# Engineering an antibody Fv against a SAPR family response regulator

The target is a two-component SAPR family response regulator from Parvularcula.

Target sequence, possibly a single domain: MTEGQARRVANDLELTGNADTTLRGKRVLVAEDNVILSMHLSMMLEEAGATVMGPYPFVDEALGALAQESPDLAVLDYELATGNSRPIAKRLTDLSVPFAFFTSHDACDLEPWSTDAPVVCKPNTDETLIVTMTGLLGHDA

Starting Fv (heavy chain H: and light chain L:, each numbered sequentially; target residues take no prefix): VH: EVQLQESGAELMKPGASVKISCKATGYTFTNNWMEWIKQRPGHSLEWIGEINVNSGYAYYNEKVKGKVTFTADASSNTAYMQLSSLTSEDSAVYYCARYQNGESYWGQGTTLTVSS VL: DIELTQSPATLSVTPGDSVSLSCRASQSIVDQLHWYQQKSHESPRLLIKYSTELLSGIPSRFSGSGSGTDFTLSINSVETEDFGVYFCQQTFNEPDTFGGGTKLDIK

Predicted complex (target, then binder):
């Protein structure tokens, strides 16, 4: 997703007067094992109008949730308490659910299985993540 | 229609190397990952690994590191698997597979025979 | 590596019989279990993904069930084209692994 696509989505929301609700009505799965970061992500997504599935610190819990219900979007860290998020990313791909990685600076250079999804690096990331997520909805055709 | 076409059967001597190709034709895949699977006669299927045909990044089963190298040519939508230092244990059918929209697509298989 | 144990190794039946094939994982894999059919001299064919989801074009006499460690593929009223080998596959942890297969033979 390009910077121009992200800015266009933000501009469209300004025209509608719904800037706080860019993700209104969307269910967003969050896979993150850091308690403080997962709370922050949940609050940020909810302020944007989303319903959060999770947050899930464990791979099996996230997969269990995906077995019950398909989200509209997902935000994944690369590493979780019980392993990496690769099986979650593969399941989301199979469900045609767009997702982004939201991860530490060190992980921004990880590429083996992440090249098809955008990577948003902590710490310069709150607004960028929301813009990235809404841009993914625009590609969801 | 979506098809994966693999290269033809190979008869090789121990110690040689071989390169197997898998070309995707038909509708454009949105999932760029191509998987490789081995099946020895009388044995089950064994996952070898996968490659992103657009970026060239590859992930290998630890059991085959040093034996197998994946490459890809994005412009021709073709993936390659090279096996080196061949032994009789490498005699098998090798499949490529892709996954898109909840469906899987498999090549016809490449039979590799390694005999002295 | 997660081991998948399929049983029985061979199952001999008459067309019209109903059968169940078992796949047991060495640890919980949630629903990350897939079923393939392979006929002689053919590539594997995916029948069921994520334990229960029947793929398009697969006859409704096939069904899957289970989660965690115990999974079942059921075929209601076996037809002559159903004979072959059935494999389960897990995609929960790398490396992906397959069971040893169940051969479905004509009695």
């Amino acid at each position: 997703m390009t910077e121009g696509q992200a800015r266009r989505v933000a501009n469209d929301l300004e025209l509608t007067g719904n800037a706080d609700t860019t993700l209104r009505g969307k269910r967003v799965l969050v896979a993150e094992d850091n308690v403080i970061l997962s709370m922050h992500l949940s609050m940020m997504l909810e302020e944007a109008g989303a319903t959060v599935m999770g947050p899930y610190p464990f791979v099996d819990e996230a997969l269990g949730a995906l077995a019950q219900e398909s989200p509209d979007l997902a935000v994944l860290d690369y590493e979780l308490a019980t392993g990496n998020s690769r099986p979650i990313a593969k399941r989301l791909t199979d469900l045609s659910v767009p997702f982004a990685f939201f991860t530490s600076h060190d992980a921004c250079d990880l590429e083996p299985w992440s090249t098809d999804a955008p990577v948003v690096c902590k710490p310069n990331t709150d607004e960028t993540l929301i813009v990235t997520m809404t841009g993914l909805l625009g590609h969801d055709a | 229609e979506v098809q994966l076409q693999e290269s033809g059967a190979e008869l090789m001597k121990p110690g040689a190397s071989v390169k197997i190709s898998c070309k995707a034709t038909g509708y454009t895949f949105t999932n760029n990952w191509m998987e490789w699977i081995k099946q020895r006669p009388g044995h089950s299927l064994e996952w070898i690994g996968e490659i992103n045909v657009n970026s060239g990044y590859a992930y290998y089963n630890e059991k085959v590191k040093g034996k197998v190298t994946f490459t890809a040519d994005a412009s021709s939508n073709t993936a390659y698997m090279q096996l080196s230092s061949l032994t009789s244990e490498d005699s098998a059918v090798y499949y490529c597979a892709r996954y898109q929209n909840g469906e899987s697509y498999w090549g016809q298989g490449t039979t590799l025979t390694v005999s002295s | 590596d997660i081991e998948l144990t399929q049983s029985p190794a061979t199952l001999s039946v008459t067309p019209g019989d109903s059968v169940s094939l078992s796949c047991r994982a060495s640890q919980s894999i949630v629903d990350q279990l897939h079923w393939y059919q392979q006929k002689s001299h053919e590539s594997p064919r995916l029948l069921i993904k994520y334990s229960t989801e029947l793929l398009s074009g697969i006859p409704s006499r096939f069904s899957g069930s289970g989660s965690g460690t115990d999974f079942t593929l059921s075929i209601n009223s076996v037809e002559t084209e159903d004979f072959g080998v059935y494999f389960c596959q897990q995609t929960f942890n790398e490396p992906d692994t397959f069971g040893g297969g169940t051969k479905l033979d004509i009695k």

All structures and shifts in binding described here are computed predictions, not measurements.

## Design 1

With aspartate in place of H:Tyr59 and glycine in place of L:Tyr50, predicted binding gets far worse than in the parent sequence, the best design so far. In the parent, H:Tyr59 rests against the target's Arg86, while L:Tyr50 lies against Arg91 and hydrogen-bonds to Asp94. The variant cannot be placed reliably, so the loss of either ring may be responsible.

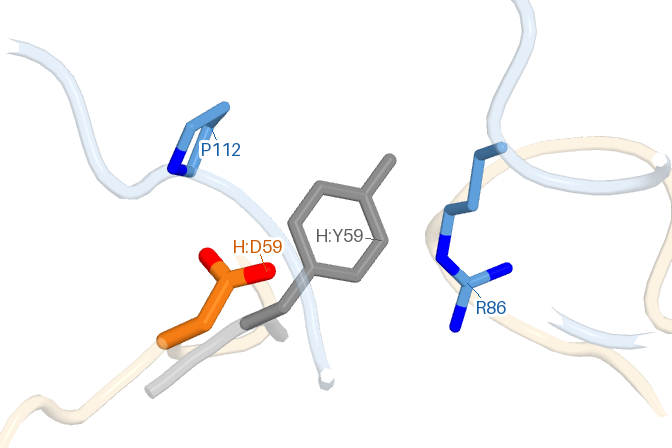
Aspartate in place of H:Tyr59, with the old side chain gray, the new one orange, and target residues Arg86 and Pro112 blue. Here and below, any dashes link polar atoms that lie close in one sampled model; the discussion ignores those that don't recur across predictions.

## Design 2

When histidine is introduced in place of both H:Asn52 and H:Tyr99, predicted binding improves. In CDR-H2, H:Asn52 only grazes Thr115 and Asp116, whereas histidine hydrogen-bonds to Asp116. Neither residue at H:99 makes lasting contact, and H:Glu35 loses its salt bridge to Lys90. The new hydrogen bond may help, although its effect is not isolated. Both changes enter the parent sequence.

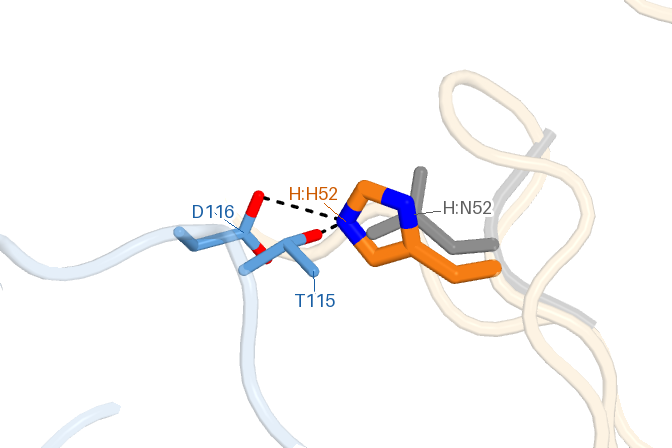
Histidine in place of H:Asn52, beside Thr115 and Asp116.

## Design 3

For lysine in place of H:Asn32 and tyrosine in place of L:Val30, the computed verdict is much weaker binding. The parent's asparagine hydrogen-bonds to Asp116, and its valine sits against Asp60 and Leu63. Larger side chains may crowd these sites, but no dependable complex emerges to confirm this.

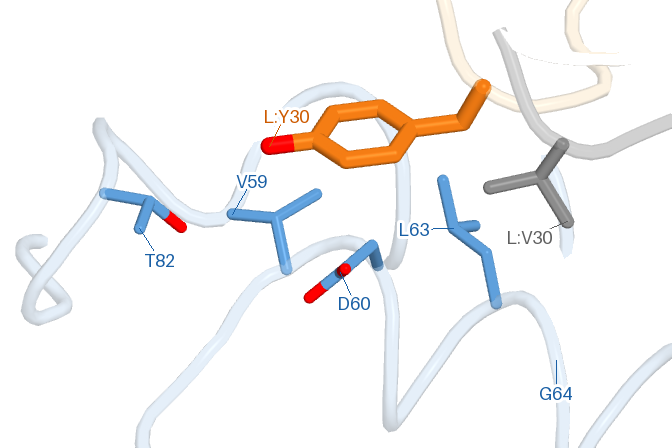
Tyrosine in place of L:Val30, near Asp60, Leu63 and Gly64.

## Design 4

Modeled here are asparagine in place of L:Gln32 and glycine in place of L:Glu94, which appear to impair binding severely. L:Gln32 touches Leu63 in the parent, and L:Glu94 forms salt bridges with Arg86 and Lys90. The variant's placement is uncertain, but shortening the amide and removing the charge plausibly weaken both sites.

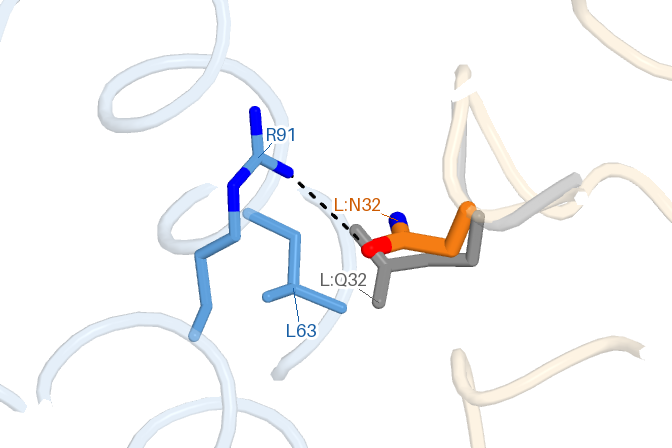
Asparagine in place of L:Gln32, near Leu63 and Arg91.

## Design 5

In this binder, isoleucine in place of H:His52 and tryptophan in place of H:Tyr57 leave predicted binding about the same. Isoleucine trades the Asp116 hydrogen bond for packing along Trp113, Ser114 and Thr115, while the ring at H:57 shifts from Trp113 to Glu111. Elsewhere, H:Glu35 regains Lys90 and H:Asn32 loses Asp116. Gains and losses seem to cancel, and the parent sequence is retained.

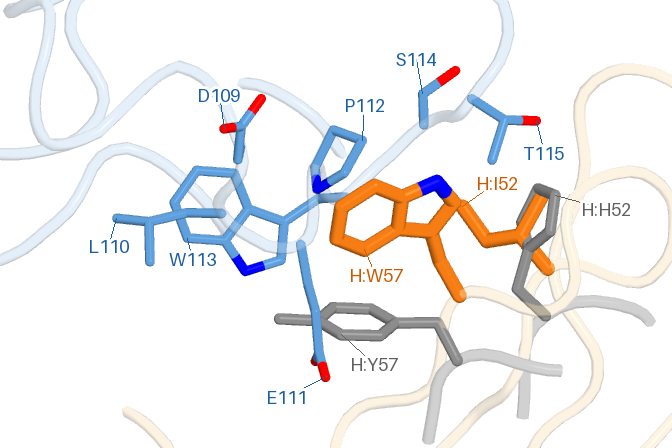
Tryptophan in place of H:Tyr57 and isoleucine in place of H:His52, along target residues Asp109 to Thr115.

## Design 6

The variant with tyrosine in place of H:Asn32 and phenylalanine in place of L:Glu94 is predicted to bind far more weakly than the parent sequence. H:Tyr32 gives up the Asp116 hydrogen bond and finds no stable partner. L:Phe94 leans on Arg86 but cannot reproduce the salt bridges to Arg86 and Lys90. New ion pairs elsewhere, H:Glu35 with Lys90 and L:Glu53 with Arg91, apparently fail to compensate.

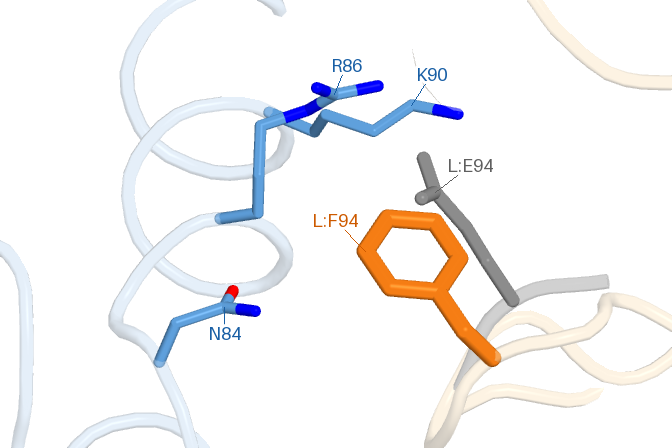
Phenylalanine in place of L:Glu94, near Asn84, Arg86 and Lys90.

## Design 7

With asparagine in place of H:His52, tyrosine in place of H:Asn101 and lysine in place of L:Gln32, predicted binding gets much worse. In the parent, H:His52 bonds to Asp116, L:Gln32 meets Leu63, and H:Asn101 has no consistent partner. Lysine might be repelled by nearby Arg91, but without a trustworthy bound structure the cause remains open.

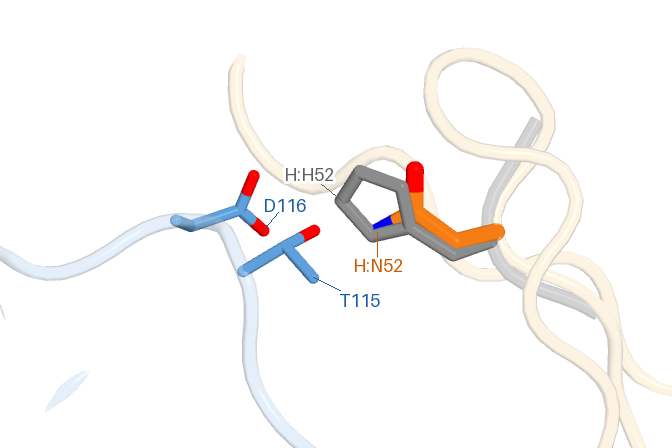
Asparagine in place of H:His52, overlaid on the parent's pose beside Thr115 and Asp116.

## Design 8

When the parent sequence takes tyrosine in place of H:Glu50, glycine in place of H:Tyr57 and phenylalanine in place of H:Tyr59, predicted binding declines sharply. These changes remove a carboxylate paired with Arg86 and Lys90, a ring lying on Trp113, and the hydroxyl of the ring against Arg86. Lost charge pairing is a plausible cause, though the model settles on no clear binding mode.

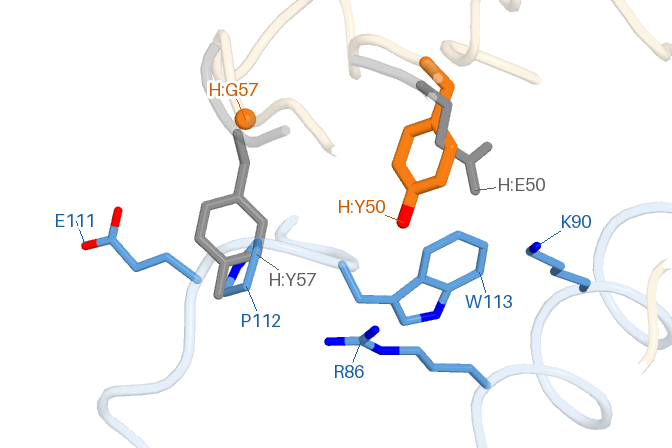
Tyrosine in place of H:Glu50 and glycine in place of H:Tyr57, near Arg86, Lys90 and Trp113.

## Design 9

For phenylalanine in place of both H:Tyr57 and H:Tyr59, with arginine in place of L:Gln32, the computed verdict is far weaker binding. The original residues contact Trp113, Arg86 and Leu63, respectively; their replacements cannot be located with confidence. Both rings survive, so suspicion falls on a missing hydroxyl or the positive charge near Arg91.

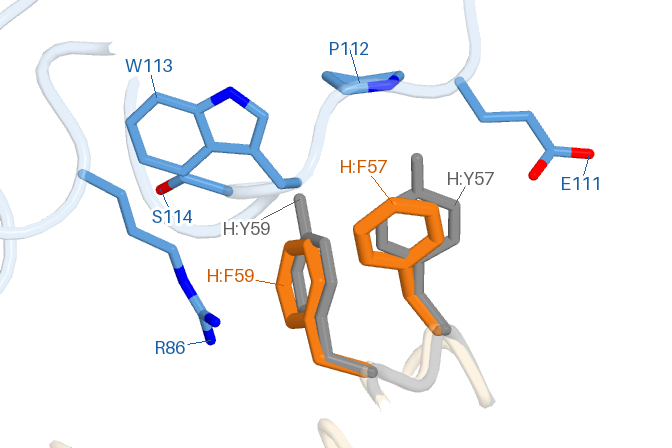
Phenylalanine in place of H:Tyr57 and H:Tyr59, overlaid on the parent's pose near Arg86, Pro112 and Trp113.

## Design 10

This model combines asparagine in place of H:His52, glutamate in place of H:Tyr57 and leucine in place of L:Gln32, which appear to impair binding greatly. H:52 loses its hydrogen bond to Asp116. H:Glu57 touches Pro112 and bonds to the Trp113 backbone, while leucine preserves the Leu63 contact. Losing aromatic packing on Trp113 may matter, but the contacts do not fully explain so large a drop.

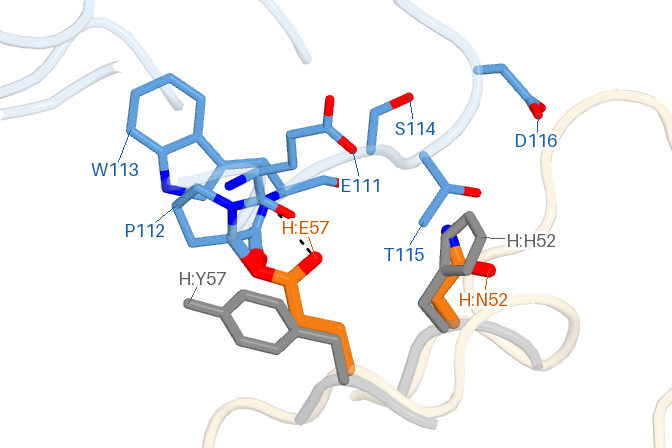
Glutamate in place of H:Tyr57 and asparagine in place of H:His52, along target residues Glu111 to Asp116.

## Design 11

In this binder, asparagine in place of H:His52 and alanine in place of L:Phe92 boost predicted binding. Both reduce direct contact: asparagine forfeits the Asp116 bond, and alanine merely brushes Val59, Leu63 and Pro87, whereas phenylalanine presses on Asp60 and Leu63. However, H:Ser55 now meets Thr115, and L:Gln32 hydrogen-bonds to Arg91. Removing bulk may let neighboring residues settle closer. This design becomes the parent sequence.

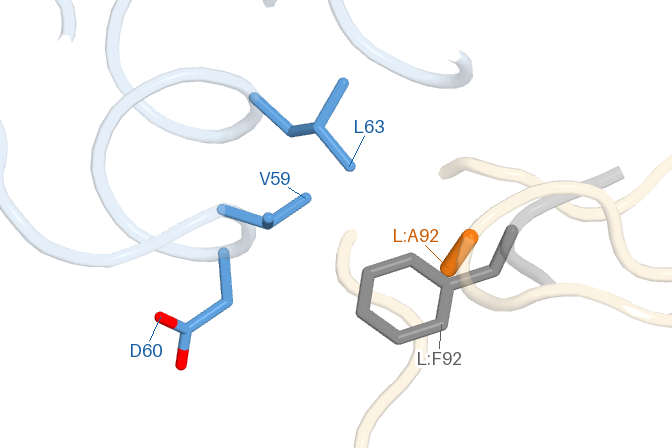
Alanine in place of L:Phe92, near Val59, Asp60 and Leu63.

## Design 12

The variant with phenylalanine in place of H:Tyr57, glutamate in place of L:Gln32 and asparagine in place of L:Glu94 is predicted to bind more strongly than its parent. The ring at H:57 moves from Glu111 and Trp113 to Leu110, Pro112 and Thr115, a largely nonpolar patch that should suit phenylalanine. L:Glu32 keeps Leu63 and turns the Arg91 hydrogen bond into a salt bridge.

L:Asn94 exchanges salt bridges with Arg86 and Lys90 for hydrogen bonds to Asn84 and Arg86, and also touches Pro87. Arg86 gains packing from H:Trp47 and a salt bridge from L:Asp96, which may offset the lost charge. All three changes are carried forward, their separate contributions unknown.

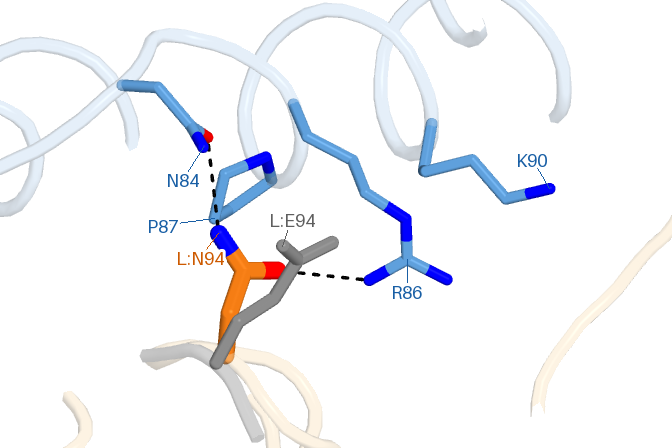
Asparagine in place of L:Glu94, near Asn84, Arg86, Pro87 and Lys90.

## Design 13

With tyrosine in place of H:Phe57 and serine in place of H:Tyr59, predicted binding gets worse. H:Tyr57 keeps Pro112 but leaves Leu110 and Thr115 for Trp113. Serine seems too short to span Arg86, Pro112 and Trp113 as H:Tyr59 does, and holds none of them. The salt bridge between L:Asp96 and Arg86 also disappears.

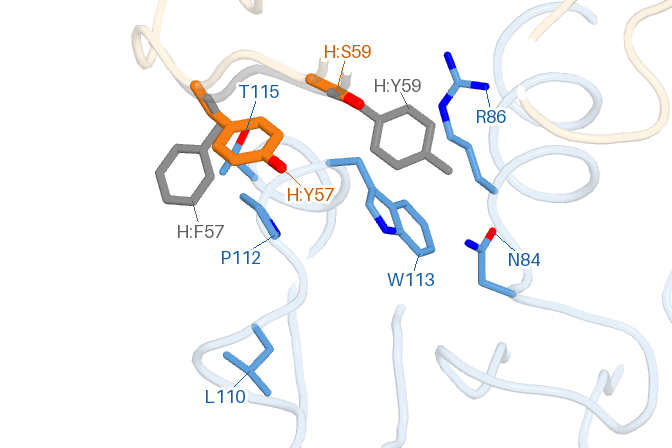
Tyrosine in place of H:Phe57 and serine in place of H:Tyr59, near Arg86, Leu110, Pro112 and Trp113.

## Design 14

When the parent sequence receives tryptophan in place of H:Tyr59, leucine in place of L:Tyr50 and isoleucine in place of L:Thr91, predicted binding declines steeply. Tryptophan contacts Asn84 and Arg86 but abandons Pro112 and Trp113. Leucine retains Arg91 but loses Asp94, having no hydroxyl to offer it. L:91 stays marginal, and H:Glu50 loses its bridge to Lys90. These nonpolar replacements apparently match the surface less well.

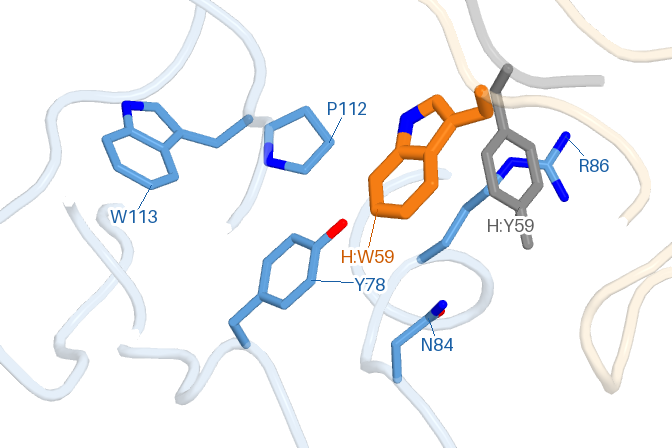
Tryptophan in place of H:Tyr59, near Asn84, Arg86, Pro112 and Trp113.

## Design 15

For valine in place of L:Ala92 and tyrosine in place of L:Asp96, the computed verdict is much weaker binding. Valine, like alanine, hardly reaches the target. Tyrosine lies against Lys90 and replaces the Arg86 salt bridge with a hydrogen bond. Meanwhile, H:Trp47 loses Arg86, and L:Asn94 loses its bonds to Asn84 and Arg86, suggesting that the network around this arginine is disrupted.

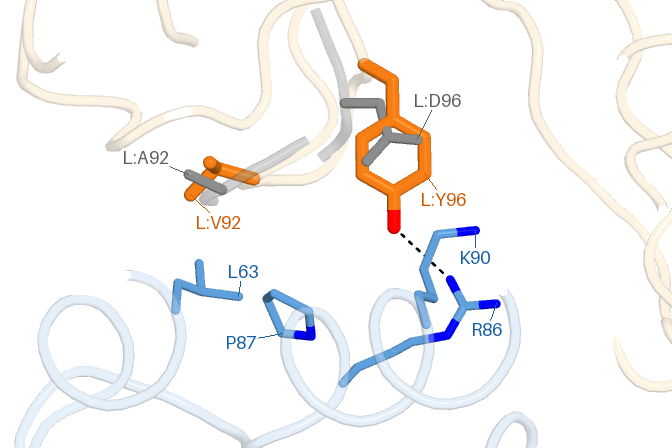
Tyrosine in place of L:Asp96 and valine in place of L:Ala92, near Leu63, Arg86, Pro87 and Lys90.

## What the predictions favor

Design 12 is the best overall, with far better predicted binding than the starting Fv. It differs from the start by H:Phe57, H:His99, L:Glu32, L:Ala92 and L:Asn94.

Final sequence: VH: EVQLQESGAELMKPGASVKISCKATGYTFTNNWMEWIKQRPGHSLEWIGEINVNSGFAYYNEKVKGKVTFTADASSNTAYMQLSSLTSEDSAVYYCARHQNGESYWGQGTTLTVSS VL: DIELTQSPATLSVTPGDSVSLSCRASQSIVDELHWYQQKSHESPRLLIKYSTELLSGIPSRFSGSGSGTDFTLSINSVETEDFGVYFCQQTANNPDTFGGGTKLDIK

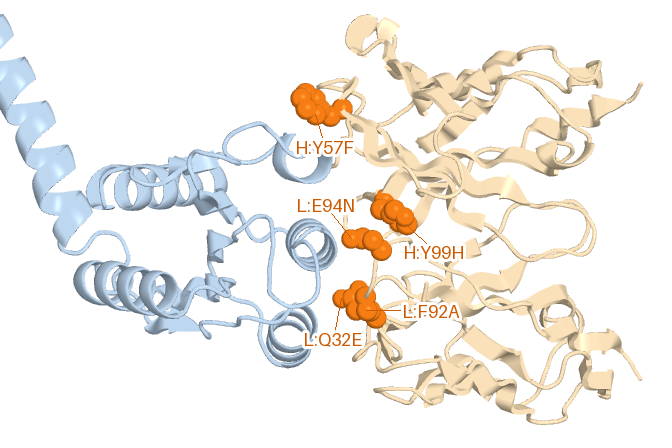
The final complex, with the target pale blue, the binder pale orange and side chains that differ from the start as orange spheres.

The predictions favor carboxylates facing the target's basic helix: H:Glu50 at Arg86 and Lys90, L:Asp96 at Arg86, and L:Asp31 and L:Glu32 at Arg91. They also favor aromatic rings, with H:Phe57 and H:Tyr59 around Pro112 and L:Tyr50 reaching Arg91 and Asp94. Compact amides supply hydrogen bonds, from H:Asn32 and H:Asn52 to Asp116 and from L:Asn94 to Asn84 and Arg86. Near Leu63, the small side chains of L:Val30 and L:Ala92 suffice.

Because every design combines changes, rules for single positions remain inferences. Within that limit, the predictions discourage positive charge at L:32, bulky residues at H:32, replacing the tyrosines at H:59 and L:50, and removing the acids at H:50 and L:96.